User: The target is an anti-sigma factor antagonist.

Target sequence: MHIRGDHAELTVGGSLDVRSAADARTVLHSALDEGAGDLVLDLSDLAALDATGLGVIMGAHRQAGRCGRRLVLRNVPPQMQRLLVATRLHRILAIEGGIRATPL

Starting nanobody, numbered sequentially along the chain: QVQLVESGGGMVQPGGSLRLSCAASGFTFSYSWMSWVRRAPGKGPEWVSTIDYDGSEKSYADSVKGRFTISRDNAKNTLYLQMNSLKPEDTALYYCARLFQYLGRPSHSHWGQGTQVTVSS

The two are predicted to dock like this:
């Protein structure tokens, strides 16, 4: 798993799972503490995501709220979109490109 | 940099047809839900149609159902709107827009410059 970027935009590649969760939390925590405004998490290169990885994303979402920031998911792969719908996290998270959006 | 560039607008008589295109770049188009939104003179934005990332789900405003068809070509990063049986009330600036969702509420995060459609007799 690789995370690249800065306090405003991070690209996550590989697998976000139980094996990578601790490193991912550390990088996200640092980025959220160092910046302002939205933190964009680009998931275009993400290959796998499990329940532990979802917990990392939700932890970052909650930390962003405490810091007066917002976590925004960008380029969410279709299989992850289905997982977010199945877990109902699409009702909470900010998602560029939408996910099961109702008509406006 | 997200870019959405609309084209295909013009002047047509009532009953005519137009096909709008939107060239997309700077994001993974095939992961994104996309919309057409229009703005008539002196009015706020009006949602027209939305399509999911692979085209399997499509939705339309009641005012355009049966007349407009949304489609996409993910190999060409292009969104389309086929508009048939055009009416004067379809006159508007038509925008290609990328969906955004937060707290379960849909909106749009990125917009093109729009392409003008004018229907007049």

Expert: All structures and outcomes here are computed predictions, not experimental measurements.

User: What does lysine in place of the binder's Gly104, in CDR3, do to binding?

Expert: Decline, and a large one is predicted. Gly104 makes a backbone-to-backbone hydrogen bond with target Arg91, whereas the mutant cannot be placed reliably. The loop may need glycine's small size or flexibility to get so close.

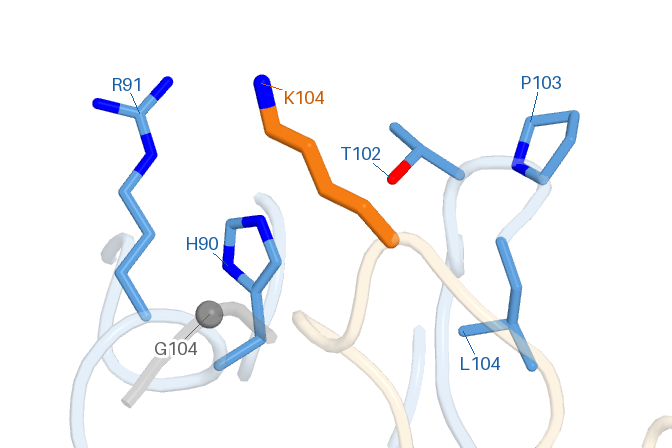
Lysine (orange) in place of Gly104 (gray), overlaid on the earlier pose, with target His90 and Arg91 in blue. These views use one predicted model apiece and draw its polar contacts as dashes; the text goes by what most predictions agree on, which may be fewer bonds.

User: Would glutamate in place of Pro106, in CDR3, make binding weaker or stronger than in the best design so far?

Expert: Probably neither; the predictions are roughly equal. Proline rests against target Leu104, while glutamate forms a salt bridge with target Arg100. One contact may compensate for the other, and proline stays.

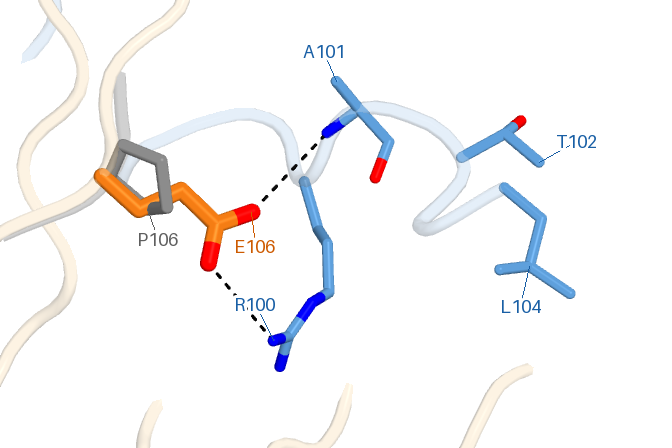
Glutamate in place of Pro106, with target Arg100 and Leu104.

User: Could glutamate in place of Gln101, in CDR3, weaken the interaction?

Expert: Yes, it is predicted to weaken it greatly. Gln101 hydrogen-bonds to the target's backbone at His90 and Ile95, and the mutant has no dependable pose. Glutamine's amide can donate a hydrogen bond to a backbone carbonyl, which a carboxylate would probably repel.

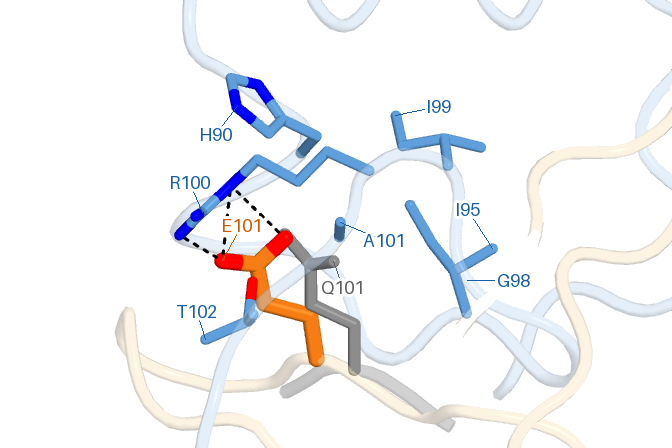
Glutamate in place of Gln101, with target His90 and Ile95.

User: Does glutamine in place of Phe100, in CDR3, enhance affinity?

Expert: No, predicted affinity is much diminished. The ring lies against target Arg70, Ile95 and Glu96, and without it no convincing complex emerges. A polar amide probably cannot replace that broad packing surface.

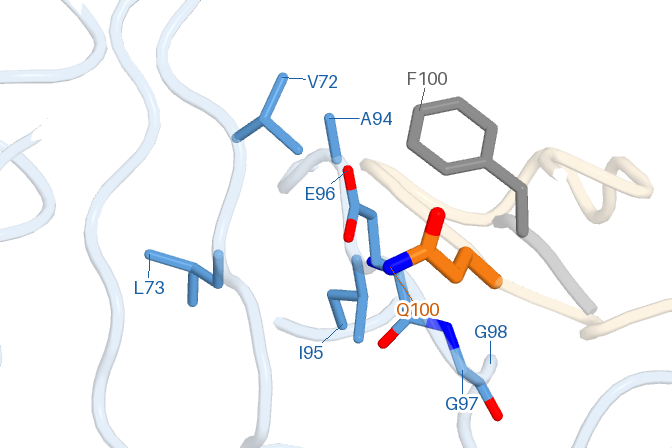
Glutamine in place of Phe100, overlaid on the earlier pose, with target Ile95 and Glu96.

User: How would you sum up tyrosine in place of the binder's Pro106?

Expert: No real change in predicted binding, so proline stays. Tyrosine meets target Arg100 and Thr102 instead of Leu104. Elsewhere, binder Tyr53 loses its hydrogen bond to target Arg82, and binder Leu99 its packing against target Gly98. The gains and losses may cancel.

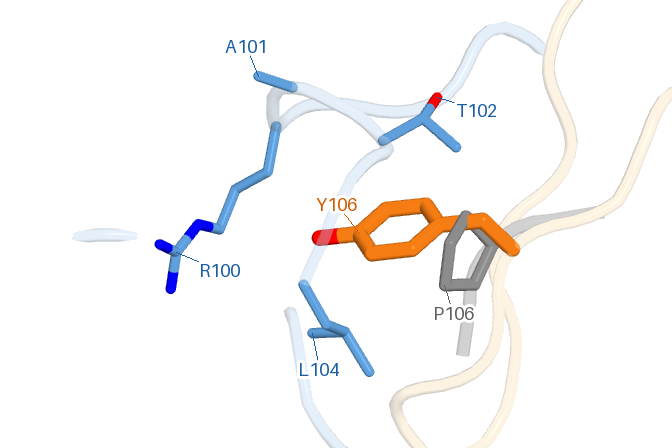
Tyrosine in place of Pro106, with target Arg100 and Thr102.

User: Would the mutant with aspartate in place of Ser32, in CDR1, bind more weakly or more strongly?

Expert: Far more weakly, by prediction. Serine only grazes target Gly97, yet the mutant's placement becomes uncertain. A negative charge near target Glu96 is a possible cause.

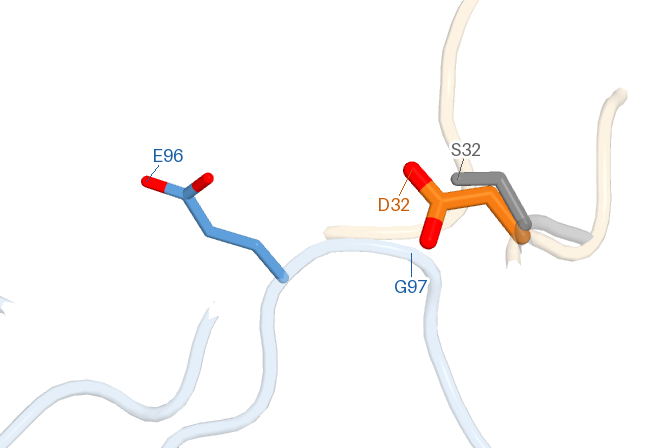
Aspartate in place of Ser32, overlaid on the earlier pose, with target Glu96 and Gly97.

User: Could isoleucine in place of Tyr31, in CDR1, weaken binding?

Expert: Yes, a large loss is expected. Tyr31 covers target Ser44 and Asn75 through Pro78, and its backbone hydrogen-bonds to target Gln81. The mutant finds no reliable pose, suggesting that a branched side chain fits this proline-rich surface poorly.

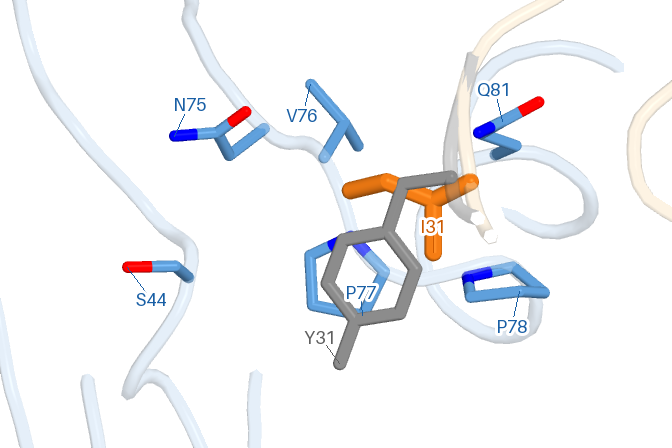
Isoleucine in place of Tyr31, overlaid on the earlier pose, with target Asn75, Pro77 and Pro78.

User: Does phenylalanine in place of that same Tyr31 enhance affinity?

Expert: No, computed affinity falls steeply. Although the ring remains, this mutant cannot be positioned with confidence either. That points to tyrosine's hydroxyl, though the contacts do not explain its role.

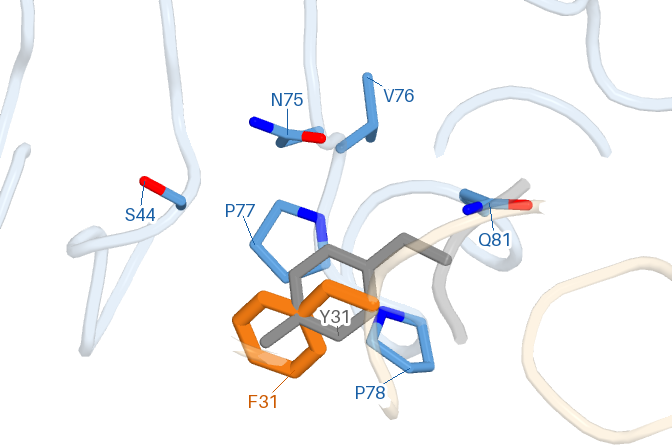
Phenylalanine in place of Tyr31, with target Ser44, Pro77 and Gln81.

User: What comes of glutamine in place of Glu57, in CDR2?

Expert: Improvement, by prediction, making this the best design so far. Glutamate forms a salt bridge with target Arg100, whereas glutamine merely brushes target Thr102. The contacts do not account for the gain, though salt bridges do not always repay the cost of stripping water from their charges.

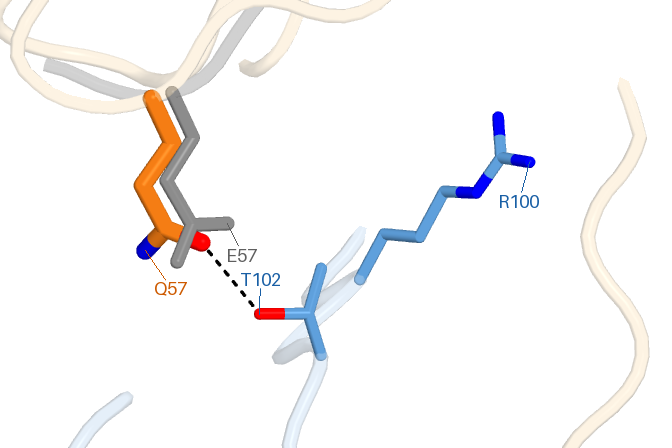
Glutamine in place of Glu57, with target Arg100 and Thr102.

User: With Gln57 carried forward, would isoleucine in place of Tyr102, in CDR3, make binding weaker or stronger?

Expert: Weaker, the prediction says. Tyrosine lies against target Arg70 and Ala94. The mutant docks differently, with isoleucine against target Gln79, Met80 and Leu83, so the ring may help hold the original orientation.

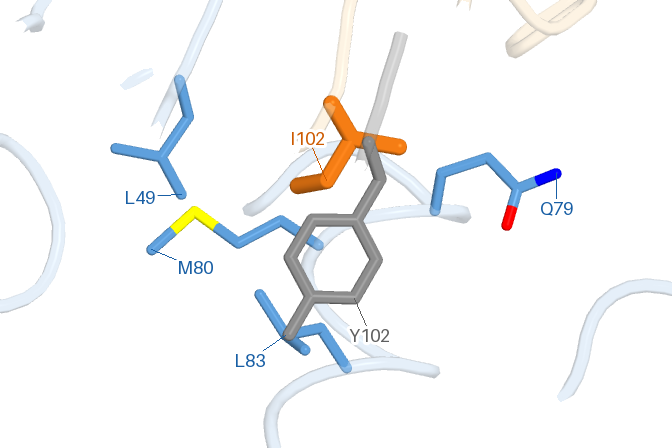
Isoleucine in place of Tyr102, the earlier binder overlaid on the new pose, with target Gln79, Met80 and Leu83.

User: Could lysine in place of Arg98, in CDR3, weaken the interaction?

Expert: Unlikely; it is predicted to strengthen it greatly, and joins Gln57 in the best design so far. Both side chains touch target Glu96 and Gly97 and form a salt bridge with Glu96. Arginine also hydrogen-bonds to target Asn75, but sits near the positive target Arg74. Lysine does neither, so it plausibly keeps the attraction while easing a repulsion.

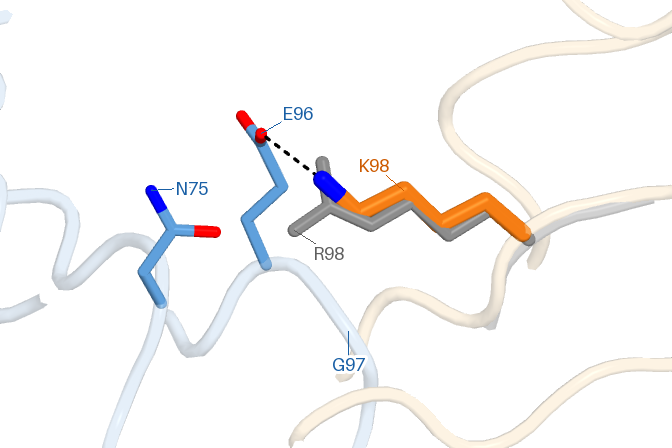
Lysine in place of Arg98, with target Asn75, Glu96 and Gly97.

User: Does leucine in place of the binder's Phe100 enhance affinity over the best design so far?

Expert: No, modelled affinity is sharply diminished. The binder changes pose, and leucine meets target Ala47 and Gln79 instead of Arg70, Ile95 and Glu96. Hydrophobicity alone seems insufficient at the original site.

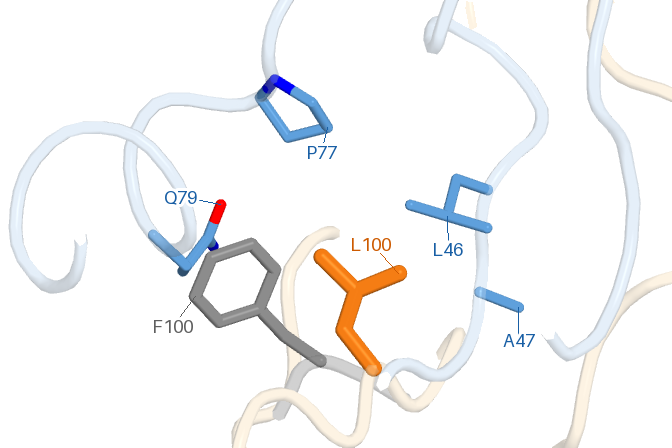
Leucine in place of Phe100, the earlier binder overlaid on the new pose, with target Ala47 and Gln79.

User: Briefly, what is the effect of aspartate in place of Trp33, in CDR1?

Expert: A steep predicted decline. Tryptophan hydrogen-bonds to target Gln81, pairs its backbone with target Gly97, and spans target Gly98, Ile99 and Arg100. The mutant yields no trustworthy complex, probably because a small, charged side chain cannot cover that surface.

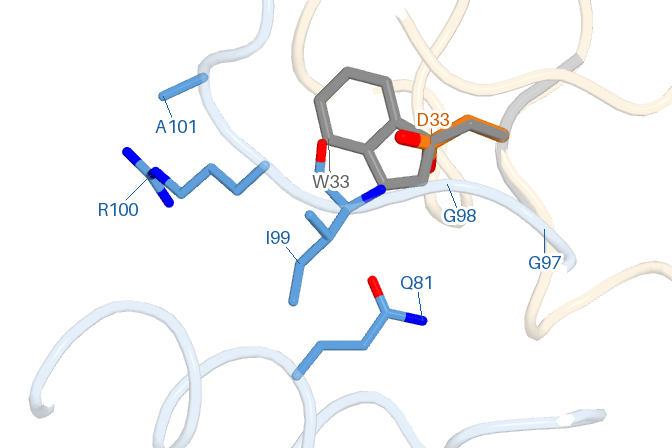
Aspartate in place of Trp33, overlaid on the earlier pose, with target Gln81, Ile99 and Arg100.

User: Would valine in place of Leu99, in CDR3, give weaker or stronger binding?

Expert: Weaker binding is expected. Valine keeps the backbone hydrogen bonds with target Gly97 and Gly98 and adds packing against both, while binder His110 gains contact with target Glu96. These contacts leave the loss unexplained, though branching next to the backbone might strain the loop.

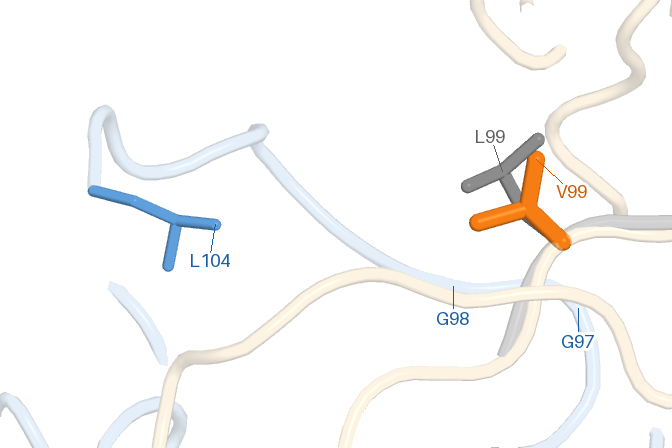
Valine in place of Leu99, with target Gly97 and Gly98.

User: Could leucine in place of the binder's Gly104 weaken binding?

Expert: Yes, severely, according to the prediction. Glycine bonds to the backbone of target Arg91, while this mutant's position is unresolved. With lysine faring similarly, the likely trouble is bulk or lost flexibility rather than charge.

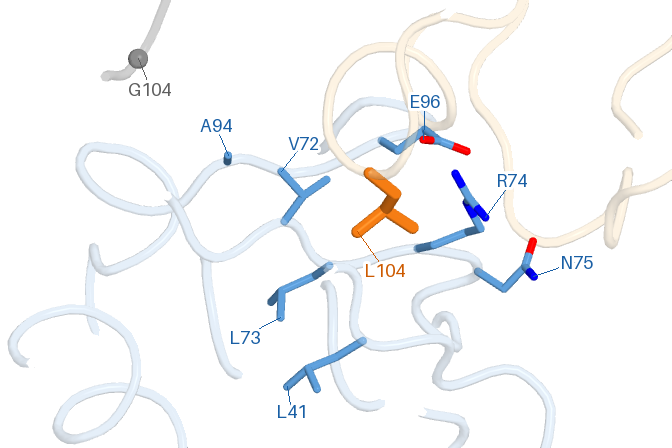
Leucine in place of Gly104, overlaid on the earlier pose, with target Val72, Arg74 and Glu96.

User: Does tyrosine in place of the binder's Leu99 enhance affinity?

Expert: No, expected affinity is far lower. Tyrosine presses against target Gly97 through Ile99, and binder Phe100, Tyr102 and Ser109 gain contacts. However, two backbone hydrogen bonds disappear, from this position to target Gly98 and from binder Gly104 to target Arg91. The ring may push the loop out of alignment.

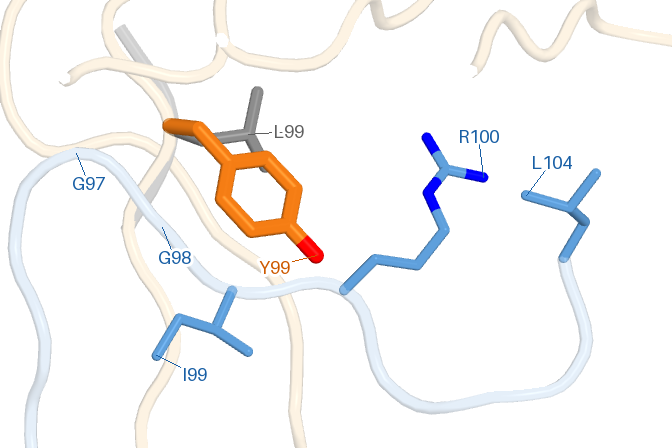
Tyrosine in place of Leu99, with target Gly97, Gly98 and Ile99.

User: In short, what does isoleucine in place of the binder's Phe100 do?

Expert: It brings a large predicted decline. Phenylalanine's packing against target Arg70, Ile95 and Glu96 gives way to an uncertain pose. Together with glutamine and leucine, this suggests a need for a flat aromatic face.

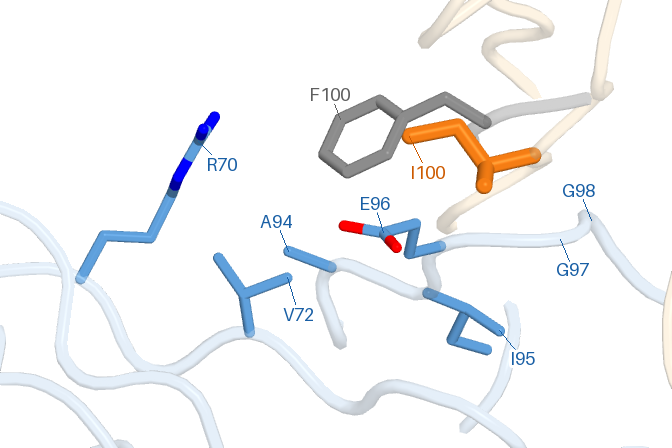
Isoleucine in place of Phe100, overlaid on the earlier pose, with target Arg70, Ile95 and Glu96.

User: Would histidine in place of Thr28, in CDR1, make binding weaker or stronger?

Expert: Weaker, as modelled. Both residues touch target Asn75 and hydrogen-bond to it through their backbone, so the contacts offer no explanation.

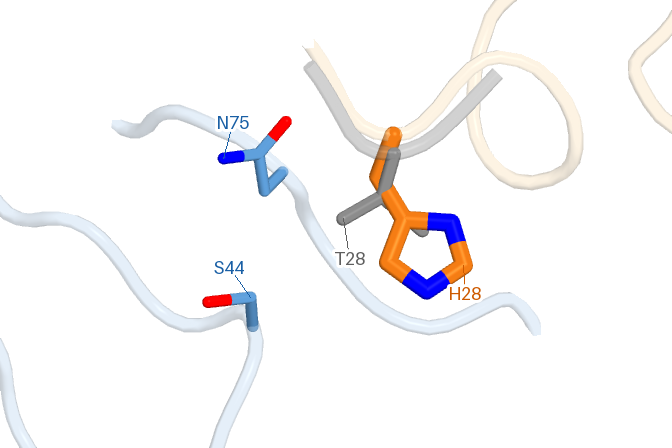
Histidine in place of Thr28, with target Ser44 and Asn75.

User: Which design is best overall?

Expert: The one with two mutations, glutamine in place of Glu57 and lysine in place of Arg98. It is predicted to bind far better than the starting nanobody, with a confidently modelled interface.

Its sequence: QVQLVESGGGMVQPGGSLRLSCAASGFTFSYSWMSWVRRAPGKGPEWVSTIDYDGSQKSYADSVKGRFTISRDNAKNTLYLQMNSLKPEDTALYYCAKLFQYLGRPSHSHWGQGTQVTVSS

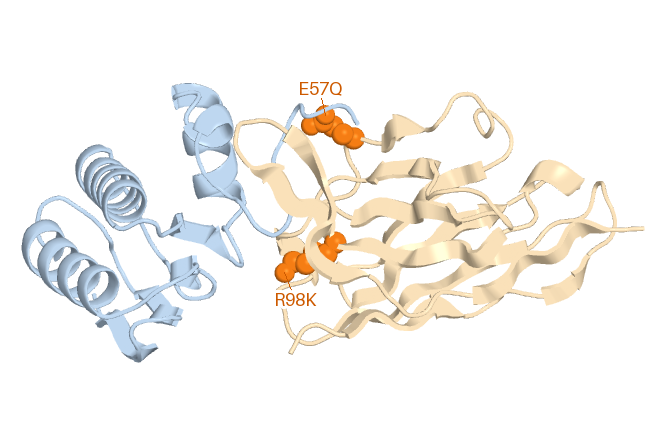
The whole final complex, with the target pale blue, the binder pale orange, and binder Gln57 and Lys98 as orange spheres.

User: What does this target want from a binder?

Expert: The predictions favor backbone pairing with the target's Ile95 to Gly98 loop, supplied by binder Trp33, Leu99 and Gln101, and with target Arg91, supplied by binder Gly104. Around this they favor aromatic side chains: binder Tyr31 over target Asn75 to Pro78, binder Trp33 over target Gly98 to Arg100, and binder Phe100 and Tyr102 beside target Arg70.

Elsewhere in the binder, they prefer lysine at 98 to pair with target Glu96, neutral glutamine at 57 and 101, leucine at 99 and threonine at 28. Position 106 accepts glutamate or tyrosine without benefit.

They argue against replacing those aromatics, even with phenylalanine at 31, adding bulk at 104, or putting an acidic residue at 32, 33 or 101. Extra packing or another salt bridge does not by itself improve predicted binding, and appears a poor trade when it costs backbone hydrogen bonds.